Nanobody variants against holo-[acyl-carrier-protein] synthase

This site on bacterial holo-[acyl-carrier-protein] synthase poses a problem of mixed chemistry. Its largely helical surface sets nonpolar side chains among acids, bases and amides, so a binder must cover greasy patches without stranding polar groups away from water. All structures and binding effects here are computed, not measured, and may be mistaken.

Target sequence: MITGSGIDIVEIKRLQQAIERWGDAFLKKVFTDKELAYSQGKRYPLQHLAARFAAKEAVFKAFGTNPKLNFKDIEISNDSYGRPYCSIKENMSPILLSMSHSHEYAVASAIIQEKKR

Starting nanobody: QVQLVESGGGVVQPGRSLRLSCAASGFTINYYSVGWYRQAPGKQRELVASINSILLRTNYADSVKGRFTISRDNSKNTMYLQMNSLKPEDTAVYYCATTRNTKLREGDVDHWGQGTQVTVSS

Numbering runs sequentially along each chain, with no antibody scheme. Each design edits the parent, meaning the best nanobody so far.

1. N30H and N101Y come together. N30, in CDR1, grazes target Q40 and G41, while N101, in CDR3, rests on target D24 and hydrogen-bonds to K28. The predicted interface is likely worse than the parent's. No reliable pose emerges, and neither edit can be blamed alone.

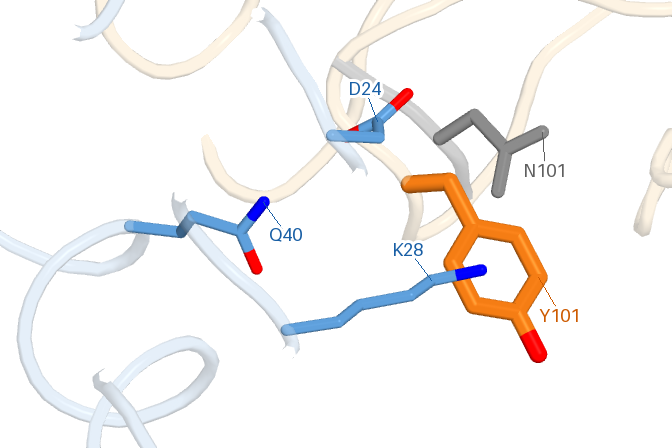
N101Y with target D24, K28 and Q40, showing the old side chain in gray, the new in orange and the target in blue. The close-ups each come from a single predicted structure, whose polar contacts are dashed; only those that persist from model to model count as bonds in the text.

2. L56V shortens a CDR2 side chain that lies against target P45. Modelled recognition of the target is poorer than in the parent. The placement is uncertain, but valine may lack the reach to cover the proline ring.

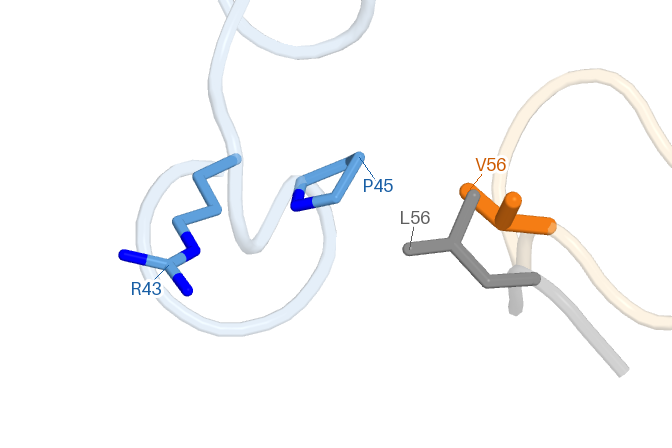
L56V beside target R43 and P45.

3. S53Y replaces a CDR2 serine that hydrogen-bonds to target Q40. It yields a binder expected to grip less firmly than the parent. The new contacts are unresolved; a bulky ring may not fit where the small hydroxyl sits.

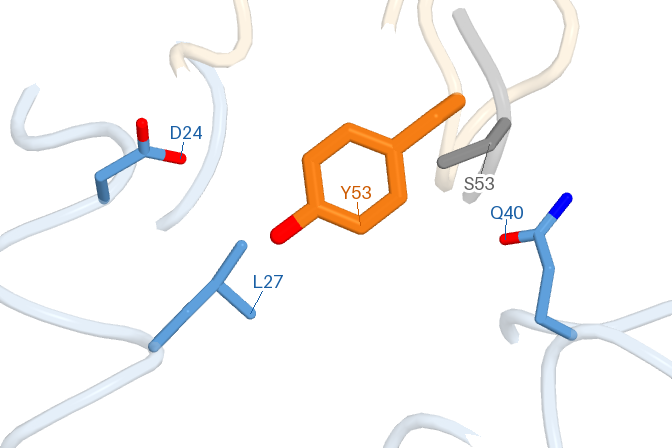
S53Y with target D24, L27 and Q40.

4. R100Y changes a CDR3 arginine that only brushes target Q40. The computed interface is likely worse than the parent's. There is no dependable pose, and so faint a contact does not explain the loss.

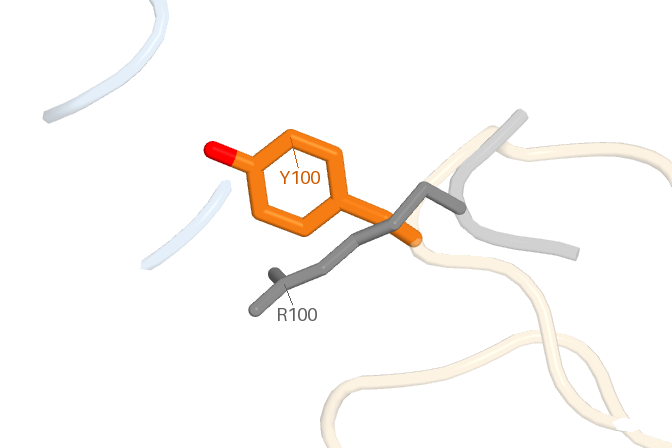
R100Y, with no target residue near enough to draw.

5. L55W and R57Y put aromatic rings in CDR2, where L55 lies against target Q16 and I19 and R57 forms a salt bridge with target E20. Predicted recognition is poorer than in the parent. The model settles on no clear arrangement. Lost charge pairing or added bulk could be responsible.

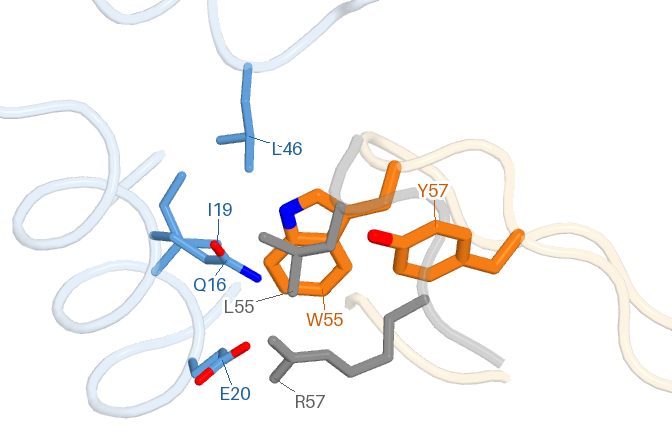
L55W and R57Y among target Q16, I19, E20 and L46.

6. N101L removes the amide that rests on target D24 and hydrogen-bonds to K28. This binder is predicted to hold less firmly than the parent. Its pose is unreliable, but leucine is similar in size and its side chain cannot hydrogen-bond, which suggests that polarity matters here.

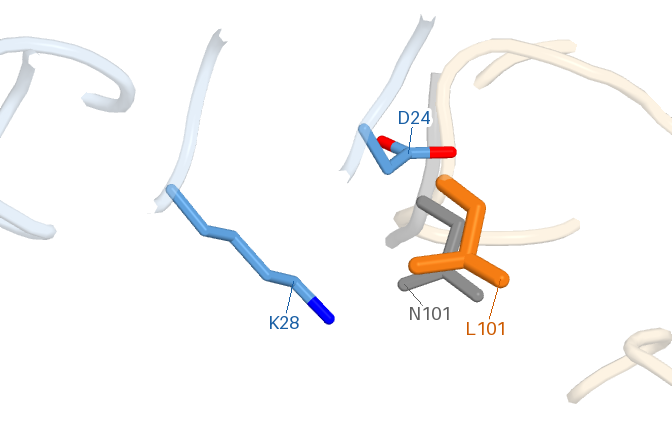
N101L beside target D24 and K28.

7. T102L replaces a CDR3 threonine that contacts target D24 and L27, hydrogen-bonding to D24 through both side chain and backbone. The modelled interface is likely about equal to the parent's, and the parent stays. The new contacts are uncertain. The hydroxyl may be dispensable, or extra nonpolar surface may offset its loss.

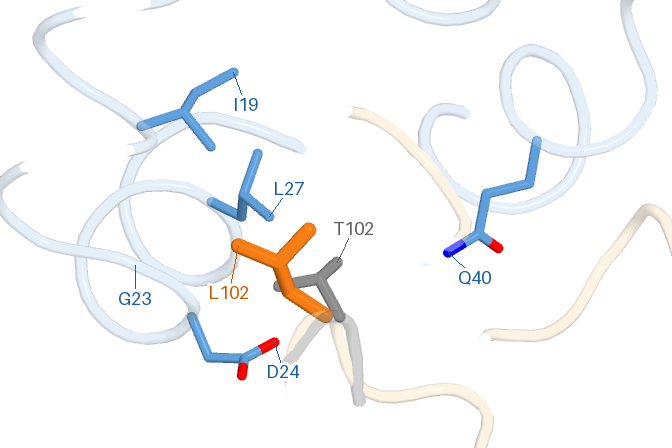
T102L with target I19, G23, D24, L27 and Q40.

8. I54L moves a methyl branch in a CDR2 residue seated against target Q40 and L49. Computed recognition is poorer than in the parent. No trustworthy pose results, but with size and greasiness nearly unchanged, shape is the likely cause.

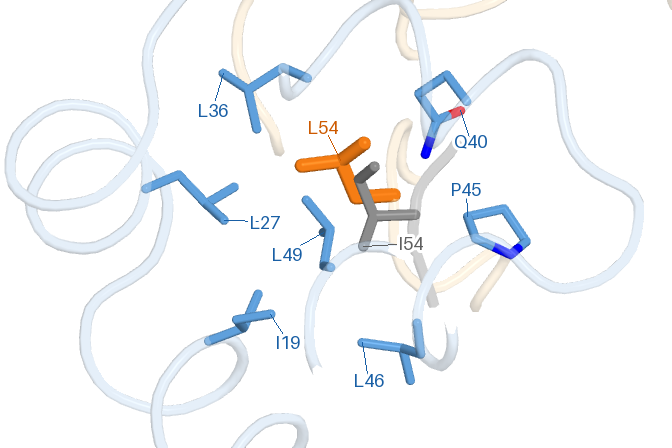
I54L amid target residues including L27, Q40 and L49.

9. S53N and R57K alter the serine that hydrogen-bonds to target Q40 and the arginine paired with target E20. They yield a binder predicted to grip more firmly than the parent, and both are carried forward. K57 keeps the salt bridge, N53 only skims target Q40 and P45, and binder R100 gains a hydrogen bond to Q40. The polar groups may fit together better, though neither edit can be credited alone.

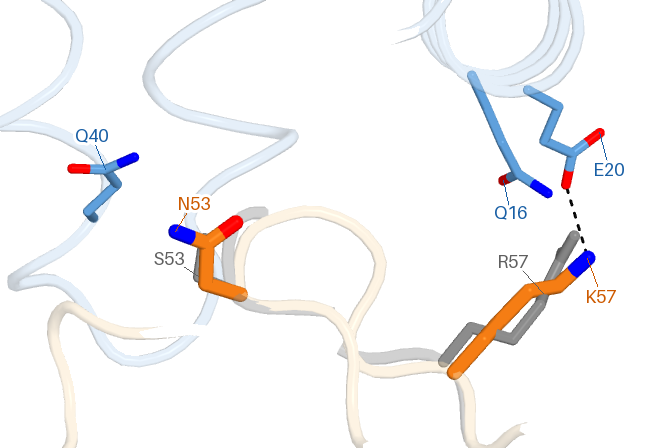
S53N and R57K with target Q16, E20 and Q40.

10. Y31R replaces a CDR1 ring lying over target Q40 and G41. Predicted recognition improves over the parent, and the edit is kept. R31 still leans on Q40, but the G41 contact goes, as does the hydrogen bond that binder R100 has just gained. These contacts do not explain the improvement.

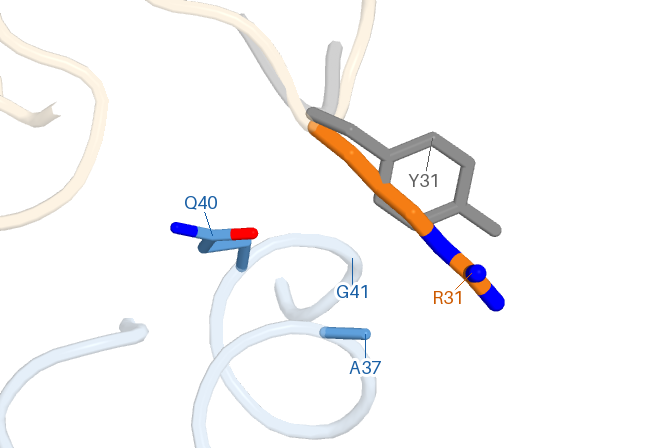
Y31R beside target A37, Q40 and G41.

11. N30F and N101K change one asparagine that grazes target Q40 and G41 and another that meets target D24 and K28. The computed interface is likely worse than the parent's. F30 settles against Q40 and G41, while K101 stays on D24 without bonding to K28. Binder T102 gains a hydrogen bond to D24 but leaves target L27, and backbone hydrogen bonds from binder R100 to Q40 and binder K103 to D24 disappear. A positive charge near K28 may unsettle CDR3, although F30 could contribute.

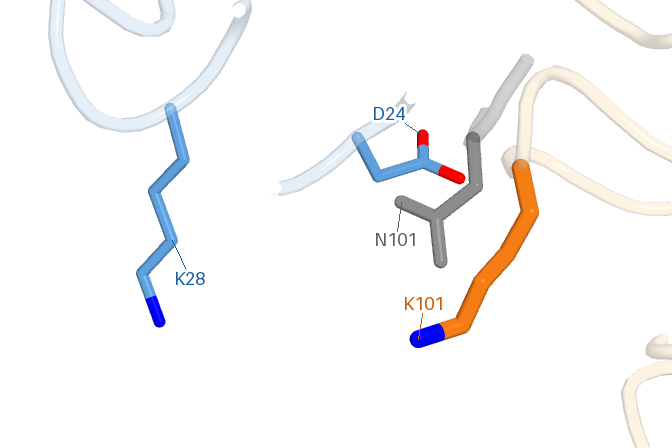
N101K beside target D24 and K28.

12. L55Y and K103H are paired. In this parent, L55 nestles among target Q16, I19, E20 and L46, and K103, in CDR3, makes a backbone hydrogen bond to target D24. Modelled recognition is far poorer than in the parent. Y55 keeps those neighbours and binder I54 gains a backbone bond to L46, but H103 merely brushes target I19, E20, G23 and D24. Binder R100 and N101 also lose their hydrogen bonds to target Q40 and K28, respectively. Either edit might be displacing CDR3.

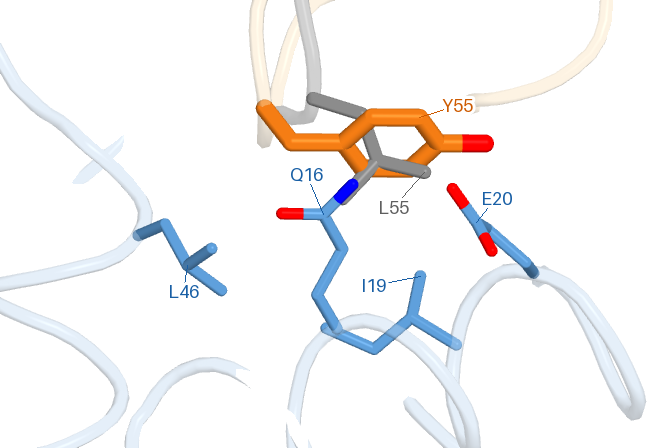
L55Y among target Q16, I19, E20 and L46.

13. I54L and L55I swap isomers, where I54 meets target Q40 and L49 and L55 meets target Q16, I19, E20 and L46. The resulting binder is expected to grip less firmly than the parent. L54 adds contact with target L27, while I55 loses L46. As in design 8, branching seems to matter, though the two effects are not separated here.

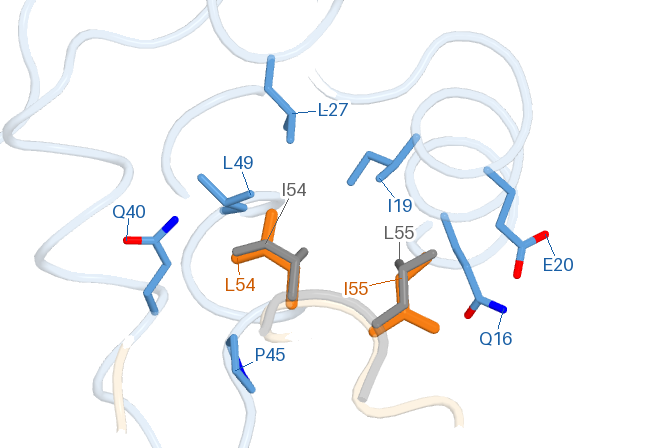
I54L and L55I with target residues including Q16, I19, L27, Q40 and L49.

14. L56W enlarges the leucine that covers target P45. The predicted interface is likely far worse than the parent's. The binder cannot be placed reliably. Since the smaller valine also loses ground, this position may need something close to leucine's dimensions.

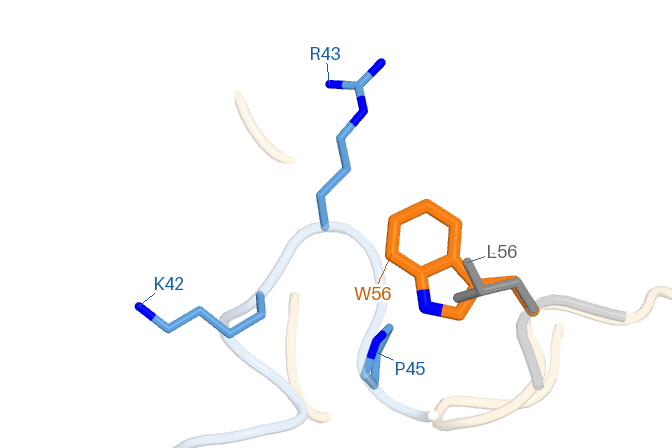
L56W beside target K42, R43 and P45.

15. L55N puts an amide in place of the leucine touching target Q16, I19, E20 and L46. Computed recognition is far poorer than in the parent. The geometry is unresolved, but a polar group probably pays to shed water against I19 and L46 and gets little back.

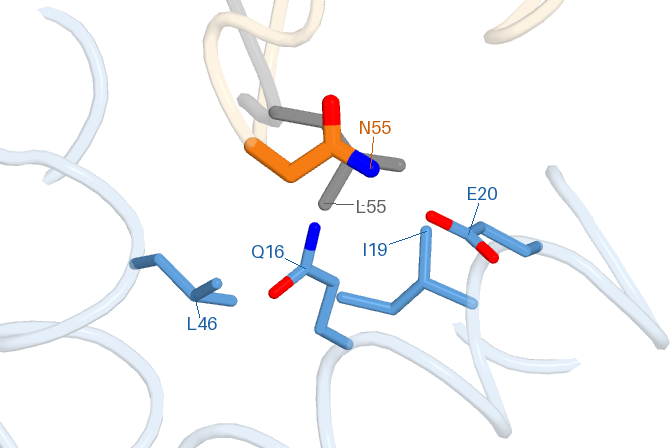
L55N among target Q16, I19, E20 and L46.

16. I54Y introduces a phenol where isoleucine sits against target Q40 and L49. This binder is predicted to hold far less firmly than the parent. No credible pose is found. Taken with I54L, the result suggests a snug space that suits isoleucine's shape.

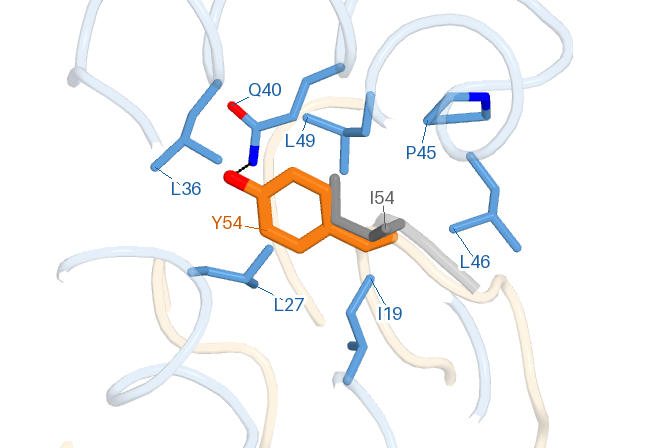
I54Y amid target residues including L27, Q40, L46 and L49.

17. T102F replaces the threonine that, in this parent, lies on target G23, D24 and L27 with a backbone hydrogen bond to D24. The modelled interface is likely better than the parent's, and the edit is carried forward. F102 keeps the backbone bond and spreads over target I19, G23 and L27. Glycine's lack of a side chain plausibly leaves room for a flat ring to reach nonpolar surface, a fit that leucine in design 7 may not offer.

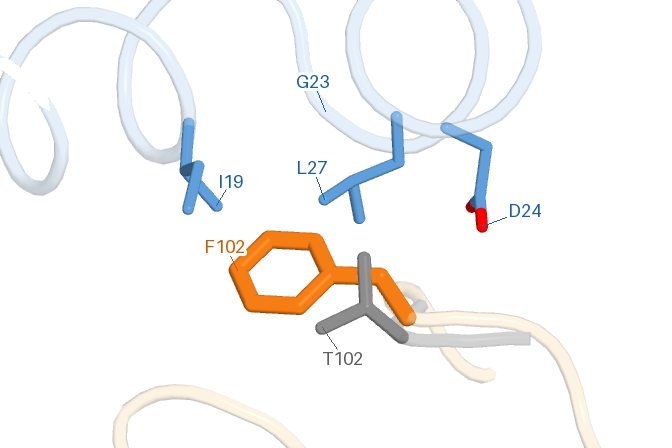
T102F with target I19, G23, D24 and L27.

18. N53D and L55V add a charge next to target Q40 and shorten the leucine among target Q16, I19, E20 and L46. Predicted recognition is far poorer than in the parent. The new contacts cannot be assigned. A partly buried acid, reduced nonpolar coverage or both could account for the drop.

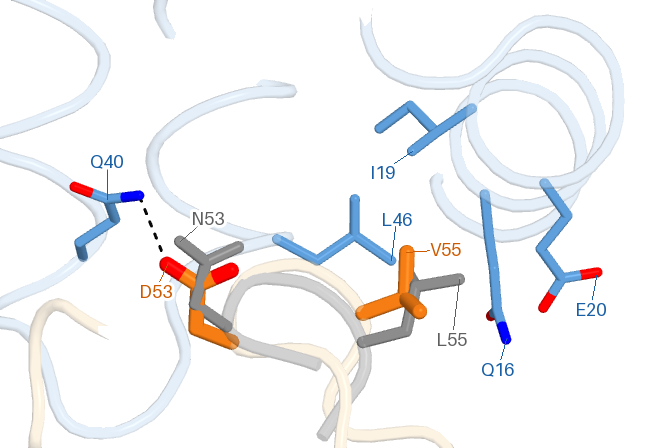
N53D and L55V with target Q16, I19, E20, Q40 and L46.

19. F102I removes the ring spanning target I19, G23 and L27. It yields a binder expected to grip less firmly than the parent. I102 keeps the backbone bond to target D24 and touches G23, D24 and L27, much as threonine does, but misses I19. Greasiness alone appears insufficient without the ring's reach.

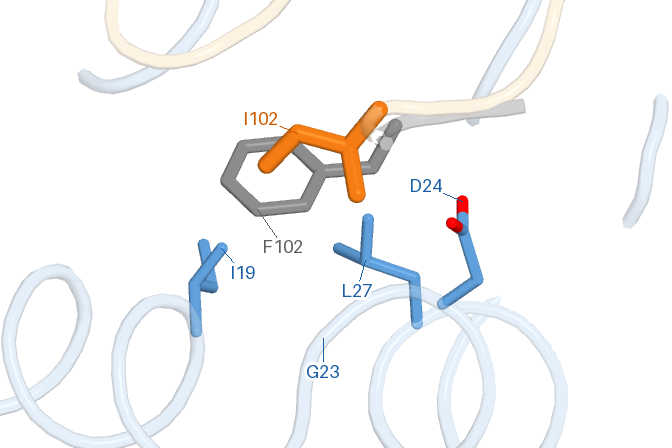
F102I with target I19, G23, D24 and L27.

The best overall is design 17, carrying Y31R, S53N, R57K and T102F. It is predicted to bind far better than the start, and its interface is modelled with confidence.

Final nanobody: QVQLVESGGGVVQPGRSLRLSCAASGFTINRYSVGWYRQAPGKQRELVASINNILLKTNYADSVKGRFTISRDNSKNTMYLQMNSLKPEDTAVYYCATTRNFKLREGDVDHWGQGTQVTVSS

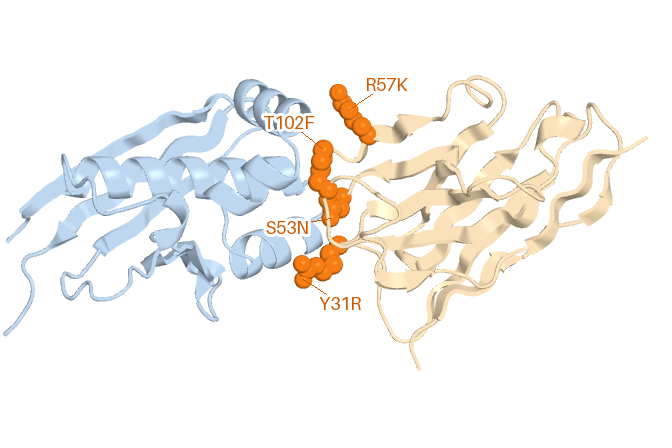
The whole final complex, with the target in pale blue, the binder in pale orange and the side chains that differ from the start as orange spheres.

The predictions favor a closely fitted aliphatic stretch in CDR2: I54 against target Q40 and L49, L55 among target Q16, I19, E20 and L46, and L56 on target P45. In CDR3 they favor an aromatic F102 lying across target G23 and reaching I19 and L27.

Around this core, the preferred design supplies polar partners. Binder K57 pairs with target E20, the N101 amide bonds to target K28, and binder F102 and K103 make backbone hydrogen bonds to target D24. In the final model, binder R31 rests on target A37 and Q40 and hydrogen-bonds to Q40, which binder N53 also touches. N53 and K57 are supported only as a pair.

The predictions argue against rebranching or enlarging binder I54, making L55 polar, resizing L56, placing tyrosine at 53 or 100, and giving up the amide at 101. Side-chain shape and well-placed polar groups appear to count for more on this target than added hydrophobic bulk.